# Fitting a minibinder to a DUF3558 protein

A tryptophan lies on a strand of the DUF3558 domain-containing protein from Streptosporangiales, amid aromatic and charged side chains. That surface was the target for a 67-residue minibinder. Every structure and binding outcome described here was predicted by computer, and none was measured.

Target sequence: MRTPLLPVLLTAVLLATSACSSSPPPDNRPLGDVTAKPQECGLISRDAIARAIGLDDFLATGSRPGERFDRCIVRKLQSDEIGAELSITFDNPSSLSLDELEGTKQHDRGVDLPADLGPGFTAQFEGKDGLRTYAYAWTPDTRRRLSIWITPGAPGRDHRADAIEFVRQLRPILLAPSTK

Starting binder: QLKPKSKYYQIRADDMFRDYLASAEEQAKRNSDDDDDEDAGKFSDEETQKLYEKFYDWYSSDEDDDQ

A model of the two together, with the target as the first chain:
């Protein structure tokens, strides 16, 4: 006569095992002076670019040294990939009205820049190949606009913070009140 | 059921494409030996449309919802 025993020892070795999503290690290094030499596009520090995008080599196109700055577009070397890893653009005049800027902010759940950086916002959204982060900053009359795009940016960095830091350092250069 | 594109989605797309196009044209100009040609480093309307379609496919992953 055999009776089956029910051993109910739930050994809680669910070494569970957390299938962790592996995150990249944090990279909290400051961007440094974003206009320090050596520069790309006549203005933008090559070291700051490298840190923001996580690439030591890249192609930068746009403004030339000695010209008024209007753009610096950074792409991977020898890549057929679409898009830019980093884009810094200055528009004078801006093609966007205040209503369009505020509408874009609301649509993208934008976060205002820190108040001491003047009018502007940052936003992030997921794209096909990763996170996309941008900042718009403008003058109170909306005639001049600075745009920063980081796509996707260096692993482990806070890309919104990096976009803000580009704005913070470039605003006094590009969005200063008109003088003379 | 259909979600029309927001005009603000288009504003972002056009802003990025402008910069992408300027970069692509500059690269094409650097690769050209024909510096006196008015069209050196400028894409035709057909080429620009092809670039826009390629850019927009990359840009619009949220809209395509394929992932």
């Amino acid at each position: 006569m055999r009776t089956p025993l029910l051993p109910v020892l739930l050994t809680a070795v669910l070494l569970a095992t957390s299938a962790c999503s592996s995150s990249p290690p944090p990279d909290n290094r400051p961007l440094g002076d974003v206009t320090a030499k050596p520069q790309e596009c006549g203005l933008i520090s090559r070291d700051a670019i490298a840190r923001a995008i996580g690439l030591d080599d890249f192609l930068a196109t746009g403004s030339r040294p000695g010209e008024r700055f209007d753009r610096c577009i950074v792409r991977k070397l020898q890549s057929d990939e679409i898009g830019a890893e980093l884009s810094i653009t200055f528009d004078n005049p801006s093609s966007l009205s205040l209503d369009e800027l505020e509408g874009t902010k609301q649509h993208d759940r934008g976060v205002d820049l820190p108040a001491d950086l003047g009018p502007g916002f940052t936003a992030q959204f997921e794209g096909k190949d990763g996170l996309r982060t941008y900042a718009y900053a403008w003058t109170p009359d909306t005639r001049r606009r600075l745009s920063i795009w980081i796509t996707p940016g260096a692993p482990g960095r806070d890309h919104r913070a990096d976009a803000i830091e580009f704005v913070r350092q470039l605003r006094p250069i590009l969005l200063a009140p008109s003088t003379k | 059921q259909l979600k029309p594109k927001s005009k603000y989605y288009q504003i972002r797309a056009d802003d990025m494409f402008r910069d992408y196009l300027a970069s692509a044209e500059e690269q094409a100009k650097r690769n050209s030996d024909d510096d006196d040609d008015e069209d050196a480093g400028k894409f035709s309307d057909e080429e620009t449309q092809k670039l826009y379609e390629k850019f927009y496919d990359w840009y619009s992953s949220d809209e395509d919802d394929d992932q």

The binder's first helix laid R12 and M16 against that tryptophan, target W149, while its second reached target I82 and F125. Each trial made replacements in the template, meaning the best design so far.

## Trial 1: I11L/K54F/Y59K

In the first helix, I11 touched target L96 and E100. In the second, K54 met target I82, and Y59 met target F125 and R132. Computed binding went down. No reliable placement emerged for the variant, so contacts could not explain why.

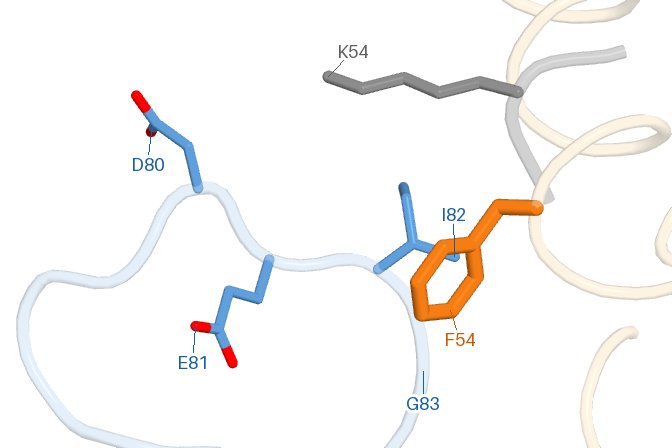
K54F overlaid on the template's pose near target D80, E81 and I82, with the old side chain gray, the new one orange and target residues blue. Throughout, dashed lines are the polar contacts of just the one model drawn; only those that persist from model to model count as bonds in the text.

## Trial 2: R18K

The first helix's R18 formed a salt bridge with target D91 but sat near the target's positive R71 and R145. Lysine was predicted to boost binding and entered the template. It kept the bridge and no longer lay close to R71, probably easing repulsion.

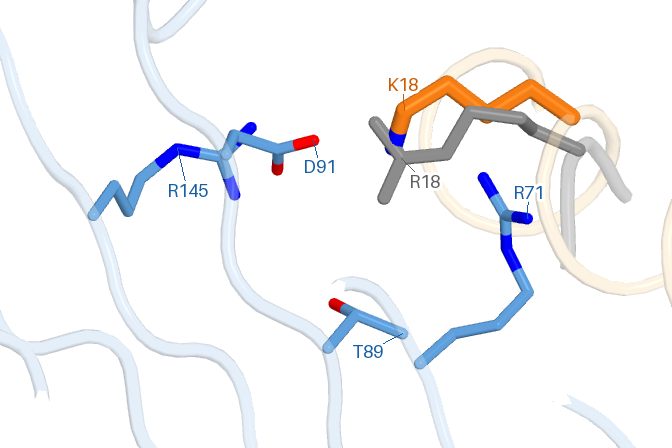
R18K among target R71, D91 and R145.

## Trial 3: I11R/D19E/Y20K

Along the first helix, I11 touched target L96 and E100, D19 paired with target R71, and Y20 covered target I82 through A84. Computed binding went down sharply. With no dependable model of the complex, the cause stayed unclear.

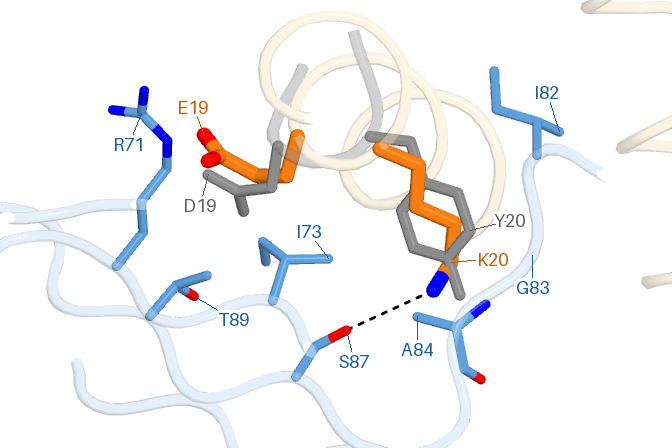
Y20K and D19E near target R71, I73 and I82.

## Trial 4: D15E

D15, in the first helix, paired with target R145 near the target's acidic D91. Lengthening it was predicted to diminish binding. Glutamate kept the pairing and hydrogen-bonded to target S95, but binder K18 lost its bridge to D91, which may have outweighed the gain.

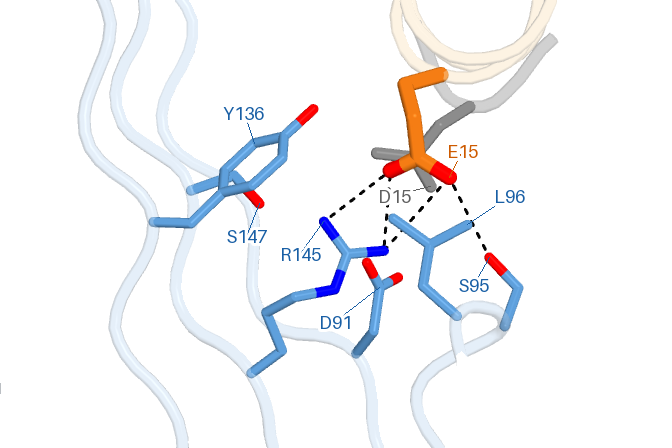
D15E beside target D91, S95 and R145.

## Trial 5: D19N/Y20E/Q27I/E63V

D19 paired with target R71, Y20 covered target I82 through A84, Q27 grazed target L59, and the binder's tail residue E63 touched target E126. Computed binding went up, and all four replacements joined the template.

N19 now touched target I73, E20 formed a salt bridge with target R75, I27 settled against target L59, T61 and S79, and V63 stayed by E126. The new charge pair and fuller packing plausibly helped, though no replacement was tested alone.

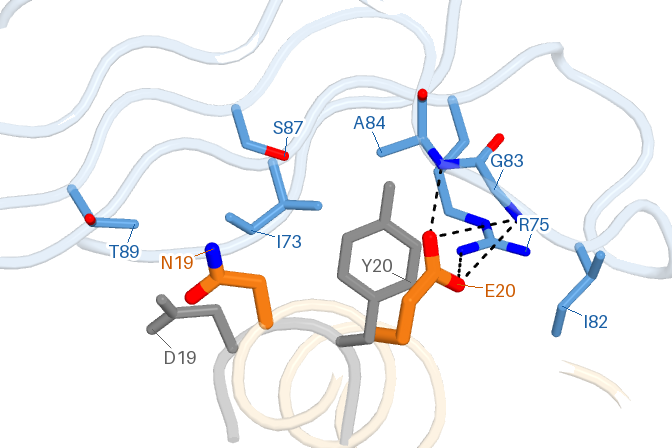
Y20E and D19N with target I73, R75 and G83.

## Trial 6: L51I/Y59V/D64E

The second helix's L51 rested on target I82, while Y59 and the tail's D64 both met target F125. The set was predicted to diminish binding greatly. I51 and V59 only brushed their partners, and E64 had no lasting contact. Lost packing was a likely cause, and beta-branched residues also suit helices less well.

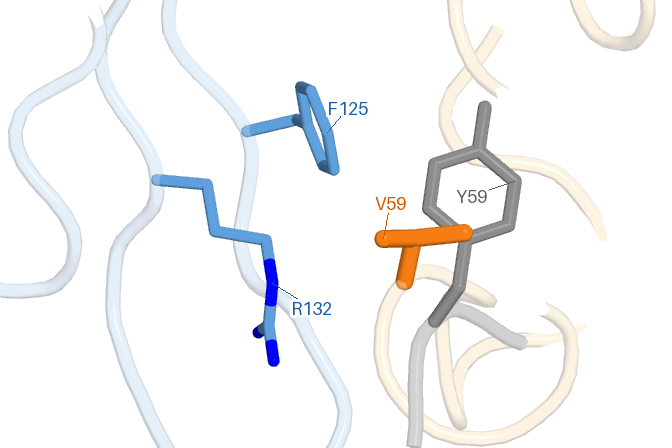
Y59V beside target F125 and R132.

## Trial 7: A24K

A24, in the first helix, had no consistent target partner. Computed binding held about level, so the template kept alanine. Lysine hydrogen-bonded to the backbone of target D80 and E81, but its approach to the target's positive R75 may have cancelled the benefit.

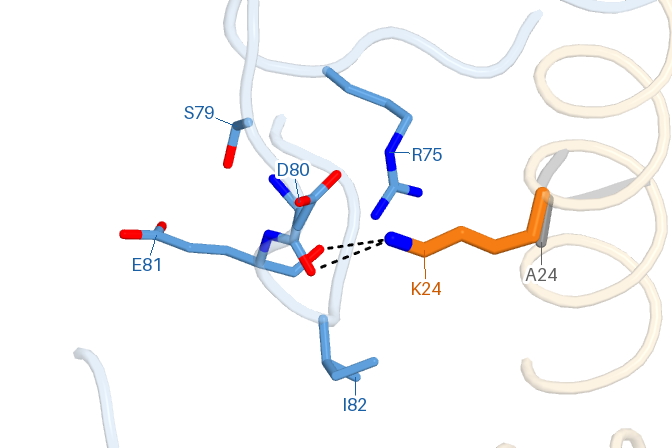
A24K near target R75, D80 and E81.

## Trial 8: I11E/D15E/D57E/W58H

I11 touched target L96 and E100, and D15 paired with target R145. In the second helix, D57 paired with target K128, and W58 lay across target I82, G83 and R132. Computed binding went down steeply.

E15 kept its pairing, but E11 faced the like-charged E100, E57 lost its salt bridge, and H58 traded I82 for target K128 and D129. Repulsion and lost hydrophobic cover could both have contributed.

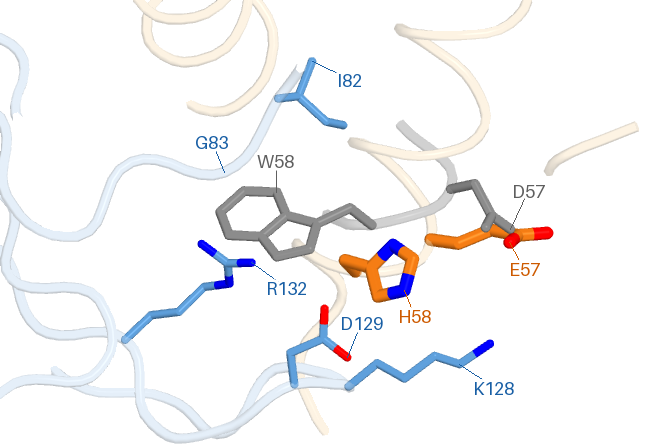
W58H and D57E near target I82, K128 and R132.

## Trial 9: E26D

Late in the first helix, E26 touched target T61 and hydrogen-bonded to the backbone of target G62. Shortening it left computed binding essentially unchanged, and the template stood. Aspartate kept both contacts and added a salt bridge to target R71, with no evident payoff.

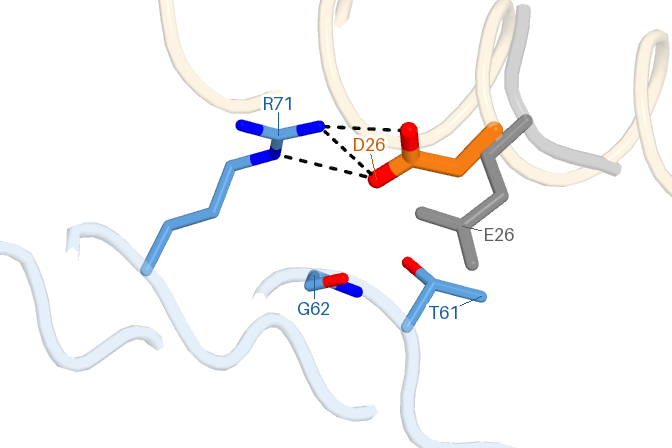
E26D beside target T61, G62 and R71.

## Trial 10: D15E/E26D/D62N

D15 engaged target Y136 and R145, E26 met target T61 and G62, and the second helix's D62 had no regular partner. Together, the replacements were predicted to boost binding, giving a new template.

E15 exchanged Y136 for target S95 and L96, D26 bridged to target R71, and N62 met target K128, including a hydrogen bond between backbones. Since D15E alone had hurt an earlier template and E26D was neutral, D62N or the combination may explain the gain.

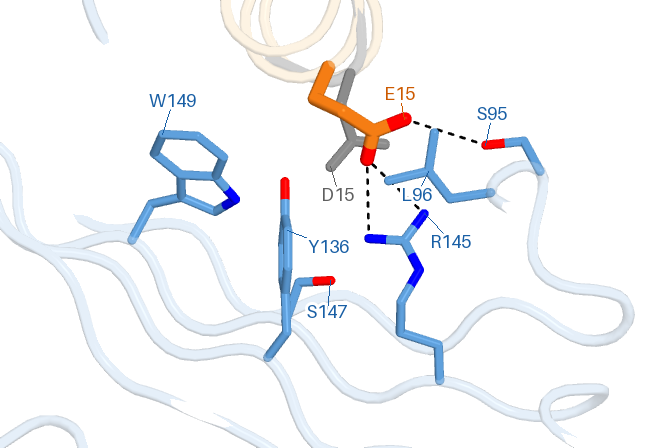
D15E among target S95, L96, Y136 and R145.

## Trial 11: K18M

K18 paired with target D91, close to target R145. With methionine there, computed binding went down. The uncharged side chain found no stable contact, suggesting that the salt bridge was worth more than relief from the nearby positive charge.

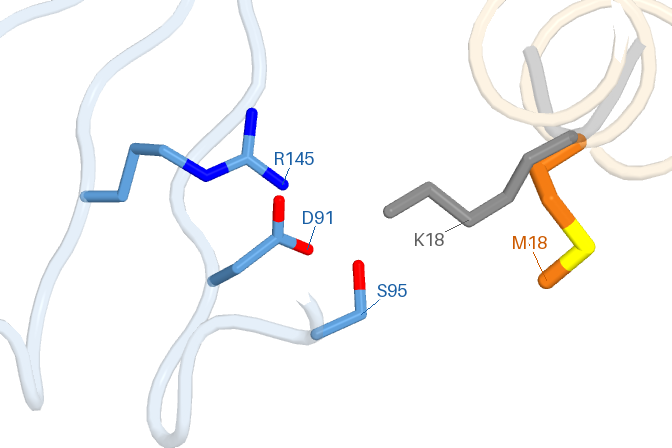
K18M near target D91, S95 and R145.

## Trial 12: K29R

The first helix's K29 sat near target R64. Computed binding scarcely moved, and lysine stayed in the template. Arginine left the same two positive charges side by side, presumably changing little.

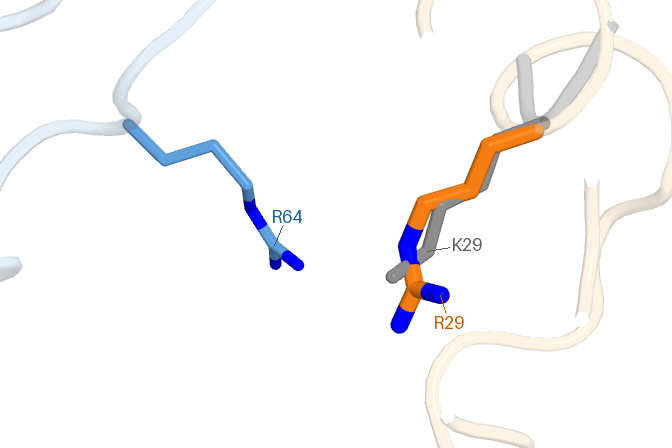
K29R beside target R64.

## Trial 13: R12L/E15L/W58D/S61K

R12 paired with target D108 and lay against target F125 and W149, while E15 paired with target R145. W58 covered target I82 and R132, and S61 skimmed target K128. These replacements were predicted to diminish binding severely.

The leucines still touched the target but could not form salt bridges. D58 gave up the tryptophan's contacts, and K61 put positive charge beside K128. Any of these could have mattered.

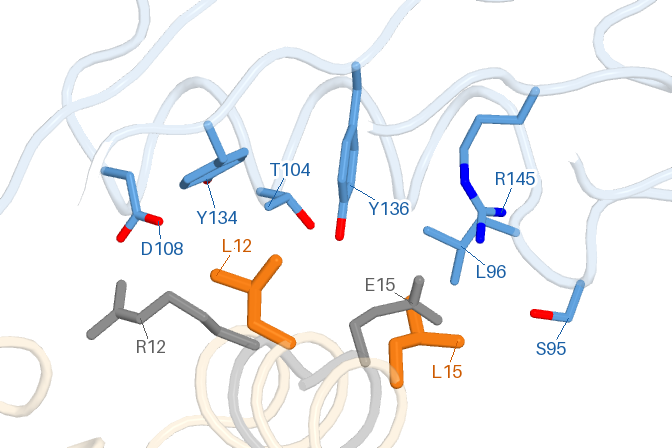
R12L and E15L near target L96, D108, Y134 and R145.

## Trial 14: I11H/R12L/F55Y/S61D

I11 touched target L96 and E100, R12 bridged to target D108, F55 rested on target I82, and S61 grazed target K128. Computed binding went far down.

Y55 and D61 kept similar contacts, but H11 lost L96, and L12 lost the bridge while still touching target W149. That pointed toward the first helix without isolating either replacement.

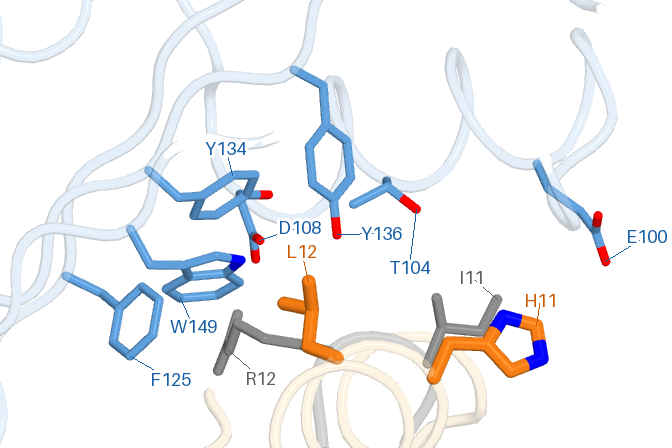
R12L and I11H near target E100, D108 and W149.

## Trial 15: I11Y/E15D/N62D

I11 and E15 both touched target L96, and N62 held the backbone of target K128. The trio was predicted to diminish binding. Y11 kept its packing and hydrogen-bonded to target E100, but D15 left L96 for target Y136, and D62 let go of K128. Undoing part of trial 10 was a plausible cause, though tyrosine could have contributed.

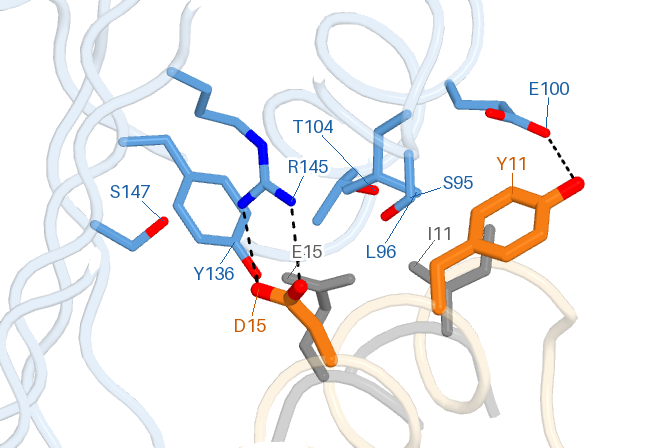
E15D and I11Y with target L96, E100 and Y136.

## Trial 16: E20R/D26N/K29R

E20 and D26 paired with target R75 and R71, respectively, and K29 lay near target R64. Computed binding went down by a wide margin. Both bridges vanished, leaving R20 against target I82 and N26 against target T61. Because K29R alone was neutral, replacing the acids was the likelier cause.

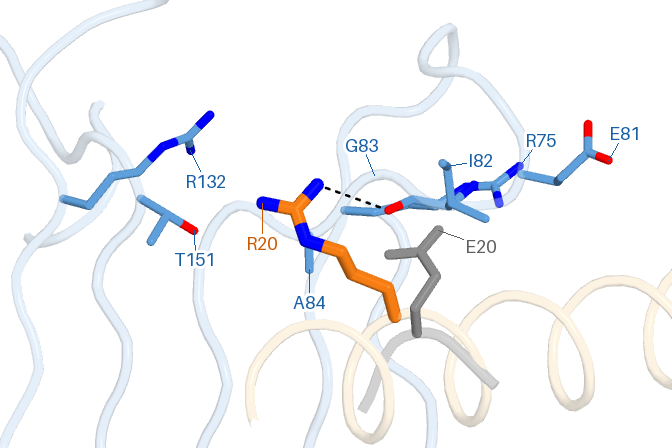
E20R near target R75, I82 and G83.

## Trial 17: S6V/E15I/E20M/N62D

S6, in the binder's opening loop, hydrogen-bonded to target H107. E15 and E20 paired with target R145 and R75, and N62 held target K128. The combination was predicted to diminish binding heavily.

V6 and D62 lost contact, while I15 touched only target L96 and M20 only target G83. Such packing apparently could not make up for the missing polar interactions.

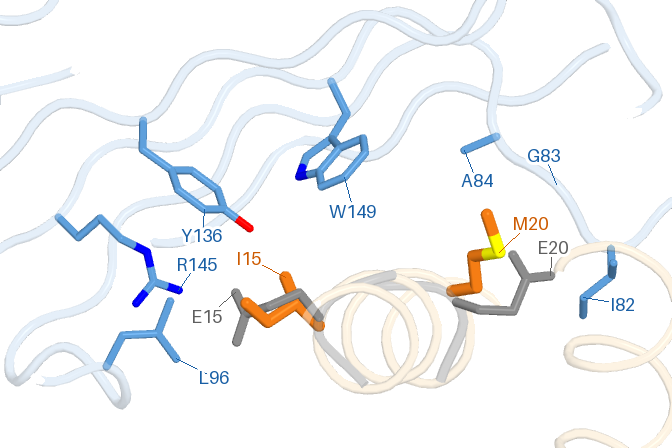
E15I and E20M near target G83, L96 and R145.

## What this target wants from a binder

The best design came from trial 10 and carried D15E/R18K/D19N/Y20E/E26D/Q27I/D62N/E63V. Its computed binding was far above the starting binder's, and its interface was confidently predicted.

Final binder: QLKPKSKYYQIRADEMFKNELASAEDIAKRNSDDDDDEDAGKFSDEETQKLYEKFYDWYSSNVDDDQ

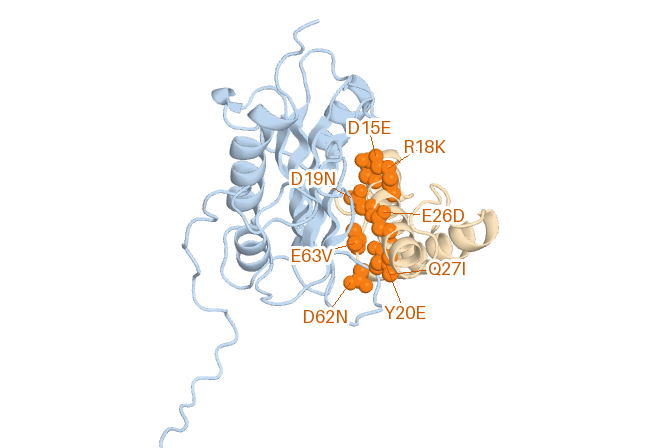
The final complex, with the target pale blue, the binder pale orange and side chains that differ from the start as orange spheres.

The predictions favor a first helix that complements the target's charges: arginine at binder position 12 for target D108, lysine at 18 for target D91, and acids at 15, 20 and 26 toward target R145, R75 and R71. Position 18 has the cleanest evidence, as lysine beat both arginine and methionine in single replacements. Whether 15 prefers aspartate or glutamate may depend on the other residues.

They also favor substantial packing: binder I11 against target L96, R12 and M16 against target F125 and W149, and the aromatic F55 and W58 against target I82. Binder Y59 looks worth keeping, as does N62 beside target K128.

The models argue against trading salt bridges for hydrophobic side chains, shrinking the second helix's aromatics, or placing like charges beside target E100 and K128. Most of those warnings come from grouped replacements, so they describe patterns rather than the cost of any one residue.